# Fitting a nanobody to an archaeal Gins51 protein

How do you grip a surface where oily side chains sit among charged ones? Covering the oily groups can pay, but taking water away from a charge has a price. That was the problem posed by our target, an archaeal Gins51 C-terminal domain-containing protein.

The target sequence: MDLSFDEIRRIHRLEKNTSQLVEVEKEFYNELHAFLQKEKQAYLESLKDFSVSDTRRFSNLKKMVEEIFSMREKKLLNKALIASRTKEASEEHMALQEKELFKKMLELLEEHGALLNGLFENEAAEKKPSKDLNNLSVRILSDIPEFVGSDMKEYGPYRKGQKVAIPLKIAKLLESRKLGEVVREG

The starting nanobody: QVQLVESGGGLVQAGDSLRLACAASGITSGISYMGWFRQAPGKEREYIARISVRNGKPYYADSVKGRYTISRDNAKNTAYLQMNSLKPEDTANYYCAAIVRFYFYGAIFYKAYWGQGTQVTVSS

Backbone model:
Amino acid sequence: MDLSFDEIRRIHRLEKNTSQLVEVEKEFYNELHAFLQKEKQAYLESLKDFSVSDTRRFSNLKKMVEEIFSMREKKLLNKALIASRTKEASEEHMALQEKELFKKMLELLEEHGALLNGLFENEAAEKKPSKDLNNLSVRILSDIPEFVGSDMKEYGPYRKGQKVAIPLKIAKLLESRKLGEVVREG
Amino acid sequence: QVQLVESGGGLVQAGDSLRLACAASGITSGISYMGWFRQAPGKEREYIARISVRNGKPYYADSVKGRYTISRDNAKNTAYLQMNSLKPEDTANYYCAAIVRFYFYGAIFYKAYWGQGTQVTVSS
């Protein structure tokens, strides 16, 4: 649907009066760009005849667009925060660029939520399962709780100073985090 | 803490299909994946598949690729494993897992939480 001044005014009013995102086409920002270019051209033409009405019209449009953008941004942040806790992630009423932003926000907020989970993890001592494959010998630099590697296998818990035989990918993970160092033959 | 309940196991004939379900309850925030593993008698637990909770992308072990499909119902925190063309060698106890991320000294790690398992027996 082609955008108009009246449609933008309607969206602006609705965004202001509801906590939900107003429904827009997925190409909303592309269409908004095209409309703003057309209105900017009309504004530039109006400067030749000193039309005060046209000057205020474009200024008012620019302000409404900035406010729409800001209101939608705040709603996206709140929606991402709620979705990060409830796992109910709906992209309803989002423009294409907003869907991409929402996904990144959700990812960051989920990562931050992992902090809370980690606060309750203790470095309880003890067992050392070690399953071997193309393993490297690694010296553990800090106590590490039980975890799952990218191979979907369980590792740890490990104690500082412990020497363990673990696959290359897991050894690189620990080394990159300064939690372990690869040792020669051992 | 997250709690997992598997269902849908049973005795079936070779060539049959079976659908397992795993419902997650309790503290489900921080689950990054839901996954399925199996353990035949006398063998180590074998990874089968996992699905991203965030975007629904599935991942499969090579041993079952093409015969099994993992899916998830976002609203119910439930993961499903559709198993087709079952063979006697698929006989195992099937476990659901929730893979939960946590920070440890500024790094993100993952921990697995396990269900009780559901038995699948495939007769010839």

Every structure here was computed, and every gain, loss or tie was likewise an estimate rather than a measurement. A script made each mutant from the best design so far, which I'll call the baseline. Numbering runs sequentially along each chain, without an antibody scheme.

## The middle of CDR3

We begin in the binder's third variable loop, CDR3, where A107Y gave a far better predicted binder. The starting design had no dependable placement on the target, whereas the new tyrosine lay against target R177. An aromatic ring offers arginine a broad surface that alanine cannot, which may have anchored the loop. This mutant became the baseline.

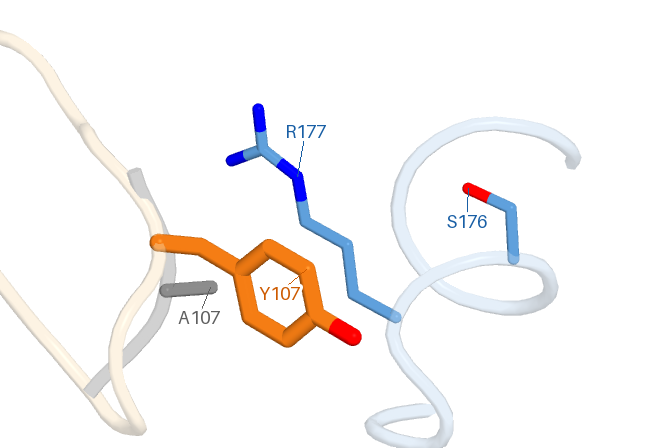
A107Y beside target S176 and R177, with the old side chain gray, the new one orange and target residues blue. Throughout, dashed lines are the polar contacts of just the one model drawn; the text follows the consensus of the predictions, so the two can differ.

Next door, I108Q left predicted binding about the same. Glutamine lost isoleucine's packing against target N117 but kept the backbone hydrogen bond to target R177. As the pose shifted, binder Y103 met target E111 and binder I99 left target M152, perhaps an even trade. The baseline stood.

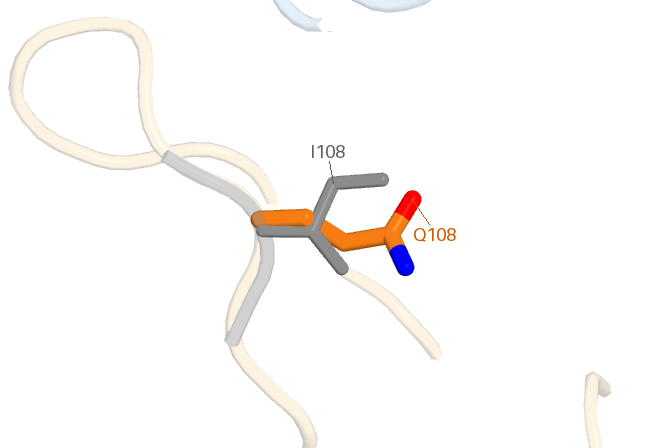
I108Q, with the old binder laid onto the new pose.

The pair Y59N+F109I was expected to hurt badly. Binder F109 had nestled against target F147, R177 and L179, while Y59, in CDR2, had only grazed target E123, A124 and A125. The mutant could not be placed reliably and was dropped. Losing the ring at 109 was a plausible cause, but the pair did not separate the two effects.

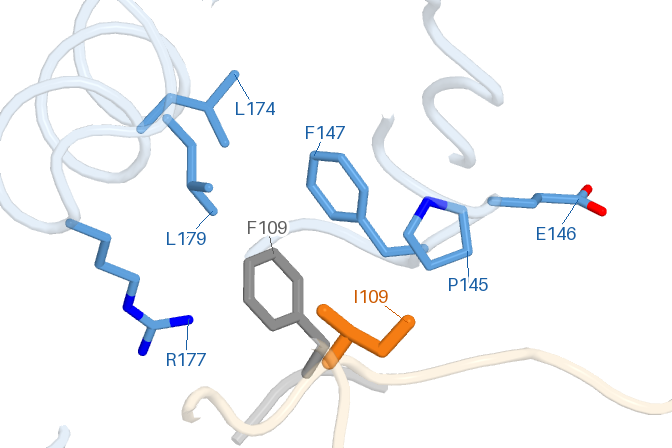
F109I laid onto the earlier pose, near target F147, L174, R177 and L179.

## Around the rim of the site

A112E also made a far poorer predicted binder and was discarded. The alanine had sat lightly by target V148 and E154; with glutamate, no convincing pose emerged. A longer, negative side chain may have been crowded there, or repelled by E154.

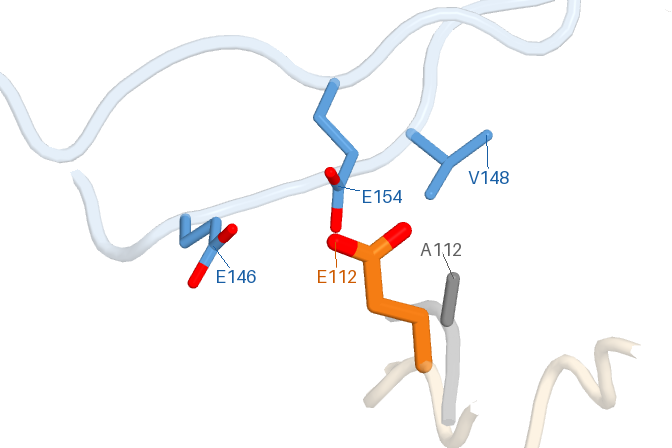
A112E laid onto the earlier pose, near target E146, V148 and E154.

With R54Y+F104H, the prediction hardly moved. In CDR2, position 54 lost its faint touch on target E111. Binder F104 had covered target I144, P145 and L179; in a shifted pose, histidine kept P145 and hydrogen-bonded to the backbone of target D143. That polar bond may have offset the lost packing. Neither substitution was kept.

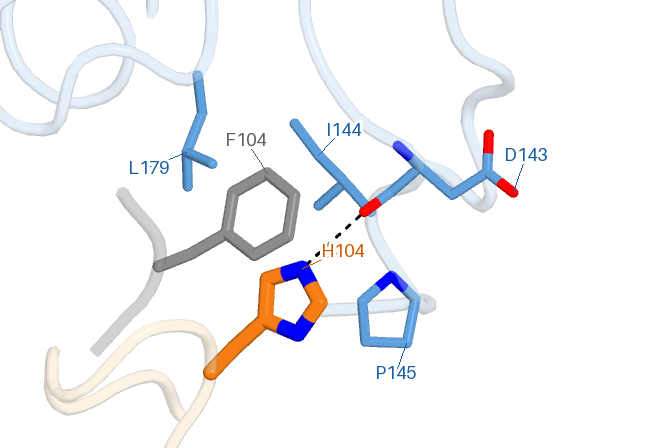
F104H with target D143, I144, P145 and L179.

I108P was expected neither to help nor to hurt, so isoleucine stayed. The pose moved and packing on target N117 disappeared, yet the backbone bond to target R177 survived. Proline has no amide hydrogen to donate, which suggested that this bond used the binder's carbonyl oxygen.

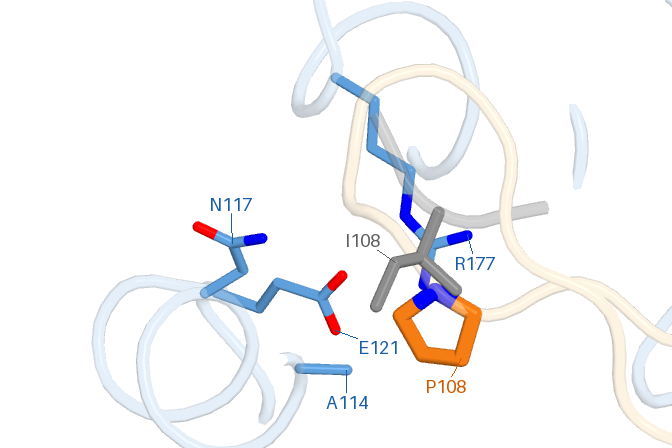
I108P with target A114, N117, E121 and R177.

K111R came out level in predicted binding and was not adopted. Lysine had formed a salt bridge with target E146, whereas arginine merely brushed P145, E146 and V148. The binder resettled: its Y59 packed against target E126, its Y105 hydrogen-bonded to target S142, and its I99 left target M152. Notice that keeping the charge did not keep the salt bridge.

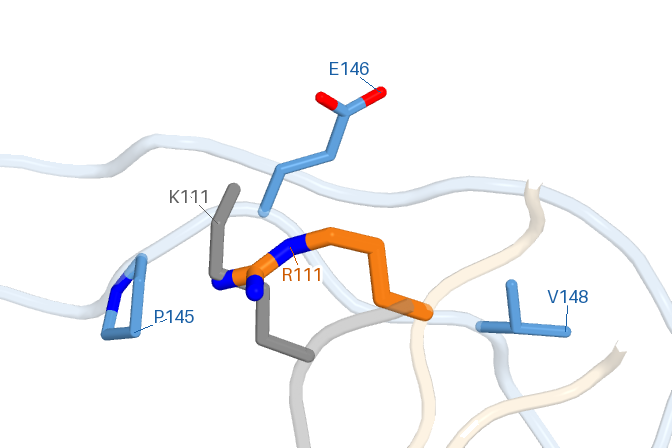
K111R with target P145, E146 and V148.

## Facing target R177 and F147

Y107D+I108Y produced a poorer predicted binder. Aspartate still packed against target R177 and even added a salt bridge to it, while tyrosine at 108 kept the backbone bond but lost target N117. Perhaps the charge pair could not repay the cost of dehydrating aspartate and removing a ring, though either substitution could have been responsible. Both were set aside.

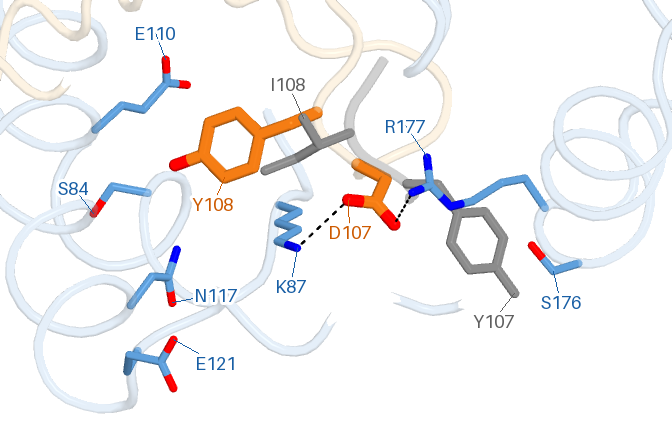
Y107D+I108Y amid target residues including N117, E121, S176 and R177.

F109D, on its own, was expected to hurt severely and was rejected. Phenylalanine's contacts with target F147, R177 and L179 gave way to a complex too uncertain to interpret. The likely lesson was that a short, charged group could not replace a ring on this largely hydrophobic patch.

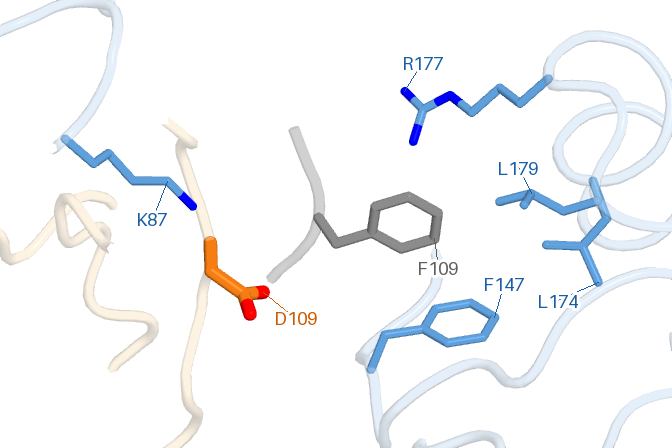
F109D laid onto the earlier pose, near target F147, L174, R177 and L179.

Y33I+F109E was a much poorer predicted binder too. Binder Y33, in CDR1, had only skimmed target E123, so suspicion fell on removing F109 from its patch, as with aspartate. Without a trustworthy pose or separate substitutions, a role for Y33I remained possible. The baseline still carried only A107Y.

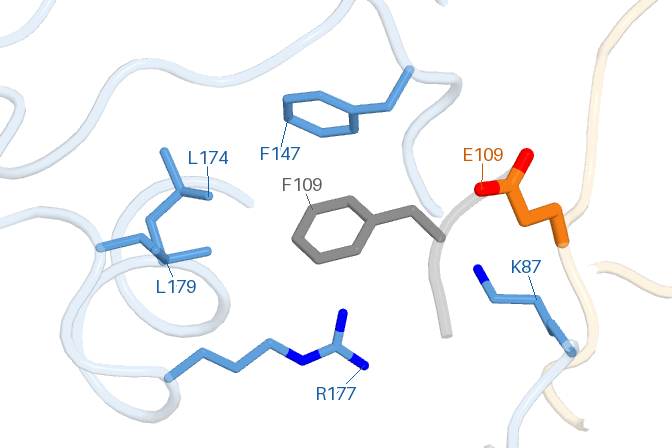
F109E laid onto the earlier pose, near target F147, L174, R177 and L179.

I108R+Y110H was expected to help, and it became the baseline. Both positions kept their backbone hydrogen bonds, 108 to target R177 and 110 to the backbone of target V148. In the shifted pose, binder Y103 gained packing on target E111 and A114, and binder Y105 on target K87, while position 108 left target N117 and binder I99 left target M152. The benefit may have come from reseating the loop, and neither substitution could claim it alone.

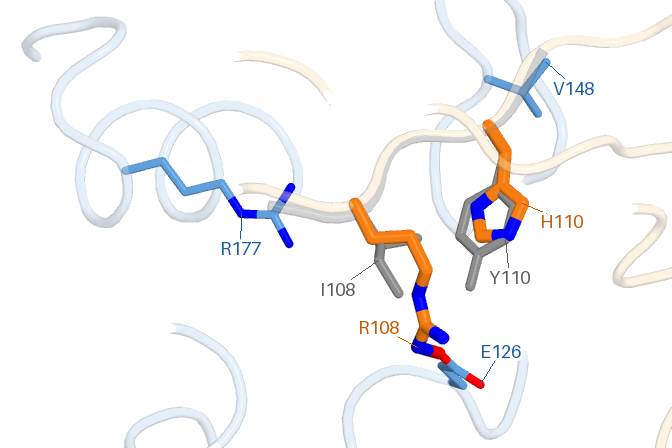
I108R+Y110H near target E126, V148 and R177, with the old binder laid onto the new pose.

## The aromatic stretch of CDR3 and its surroundings

F102E yielded a far poorer predicted binder and went no further. The ring had rested on target P145 and F147; with glutamate, the binder found no reliable position. Those nonpolar partners presumably offered a carboxylate nothing in return for its lost water.

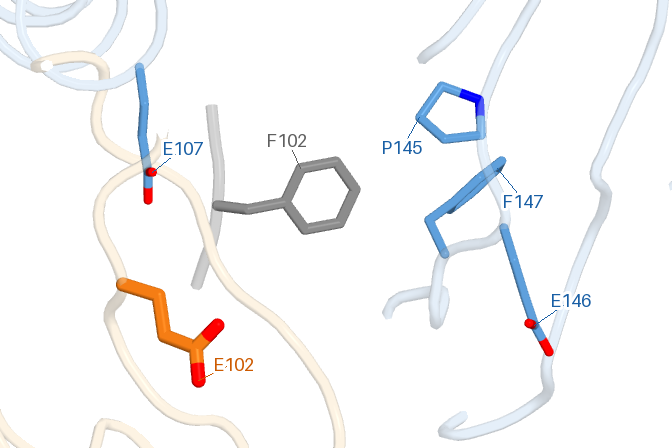
F102E laid onto the earlier pose, near target P145, E146 and F147.

Y107Q was expected to hurt, so tyrosine remained. In this baseline the ring spanned target N117 and R177, but glutamine packed only against R177. The pose shifted, binder Y105 left target K87, and binder G106 lost its backbone hydrogen bond to N117. The ring seemed to hold its neighbours in place as well as making its own contacts.

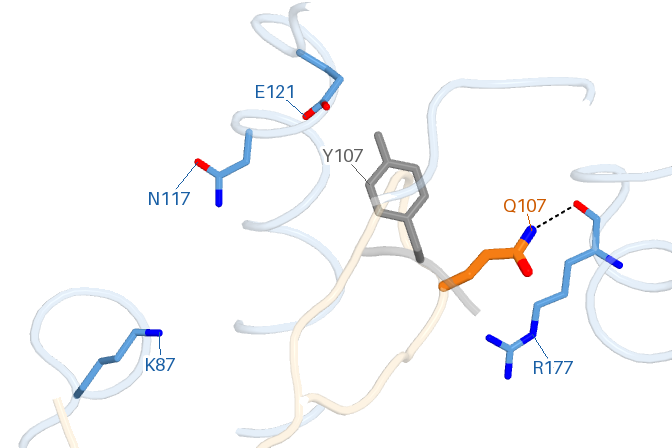
Y107Q with target K87, N117, E121 and R177.

Y105R made a better predicted binder and was carried forward. Tyrosine had packed against target K87, while arginine made only glancing contact with K87, S142 and L179. Those contacts did not explain the gain. Attraction to nearby target E88 and E110 was conceivable, but no salt bridge appeared.

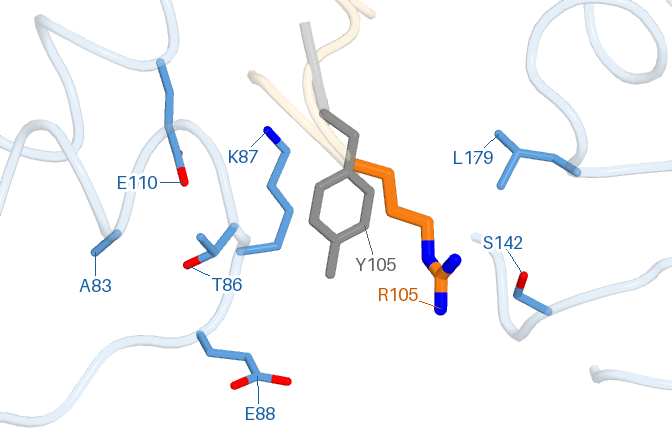
Y105R amid target residues including K87, E88, E110, S142 and L179.

On this new baseline, K111R again made no appreciable difference to predicted binding. Lysine now only grazed target E146 and V148, and arginine added just a light touch on P145. With little apparently at stake, lysine stayed.

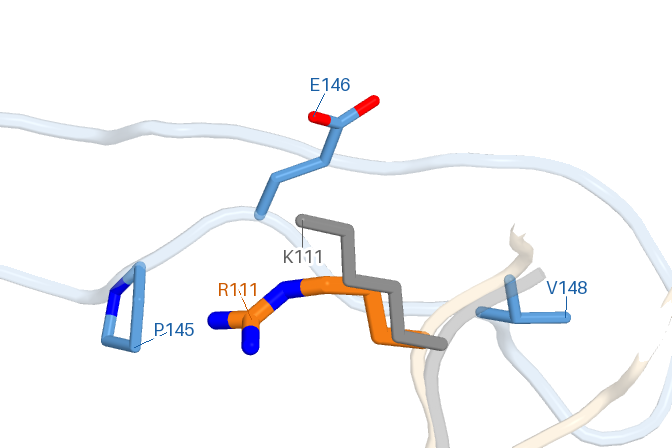
K111R beside target P145, E146 and V148.

## The interface as a whole

The best design carried A107Y+I108R+Y110H+Y105R. It was a far better predicted binder than the start, although its interface was modelled with only moderate confidence.

Its sequence: QVQLVESGGGLVQAGDSLRLACAASGITSGISYMGWFRQAPGKEREYIARISVRNGKPYYADSVKGRYTISRDNAKNTAYLQMNSLKPEDTANYYCAAIVRFYFRGYRFHKAYWGQGTQVTVSS

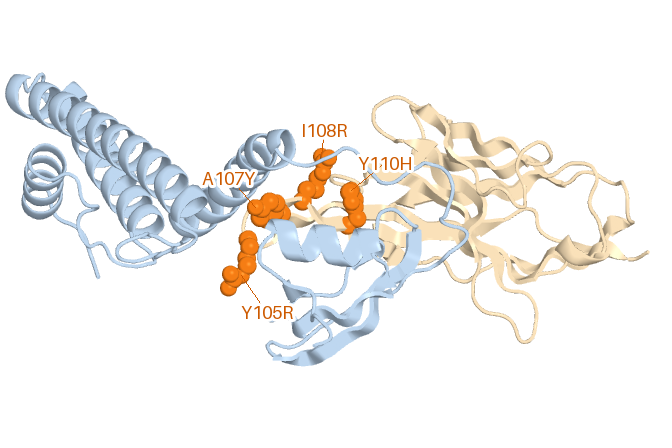
The whole final complex, with the target pale blue, the binder pale orange and side chains that differ from the start as orange spheres.

So what did this target want? The predictions favored aromatic rings in the binder's CDR3: F102 against target P145 and F147, Y107 across N117, E121 and R177, and F109 against F147, R177 and L179. Binder Y103 and F104 extended that surface, while F37, Y47 and R50, never varied, gathered around target M152.

Binder positions 106, 108 and 110 supplied backbone hydrogen bonds to target N117, R177 and V148, respectively. Position 108 tolerated quite different side chains; arginine there was favored together with histidine at 110, as was arginine at 105. The predictions argued against acidic residues at binder positions 102, 109 and 112, and against giving up the rings at 102, 107 and 109.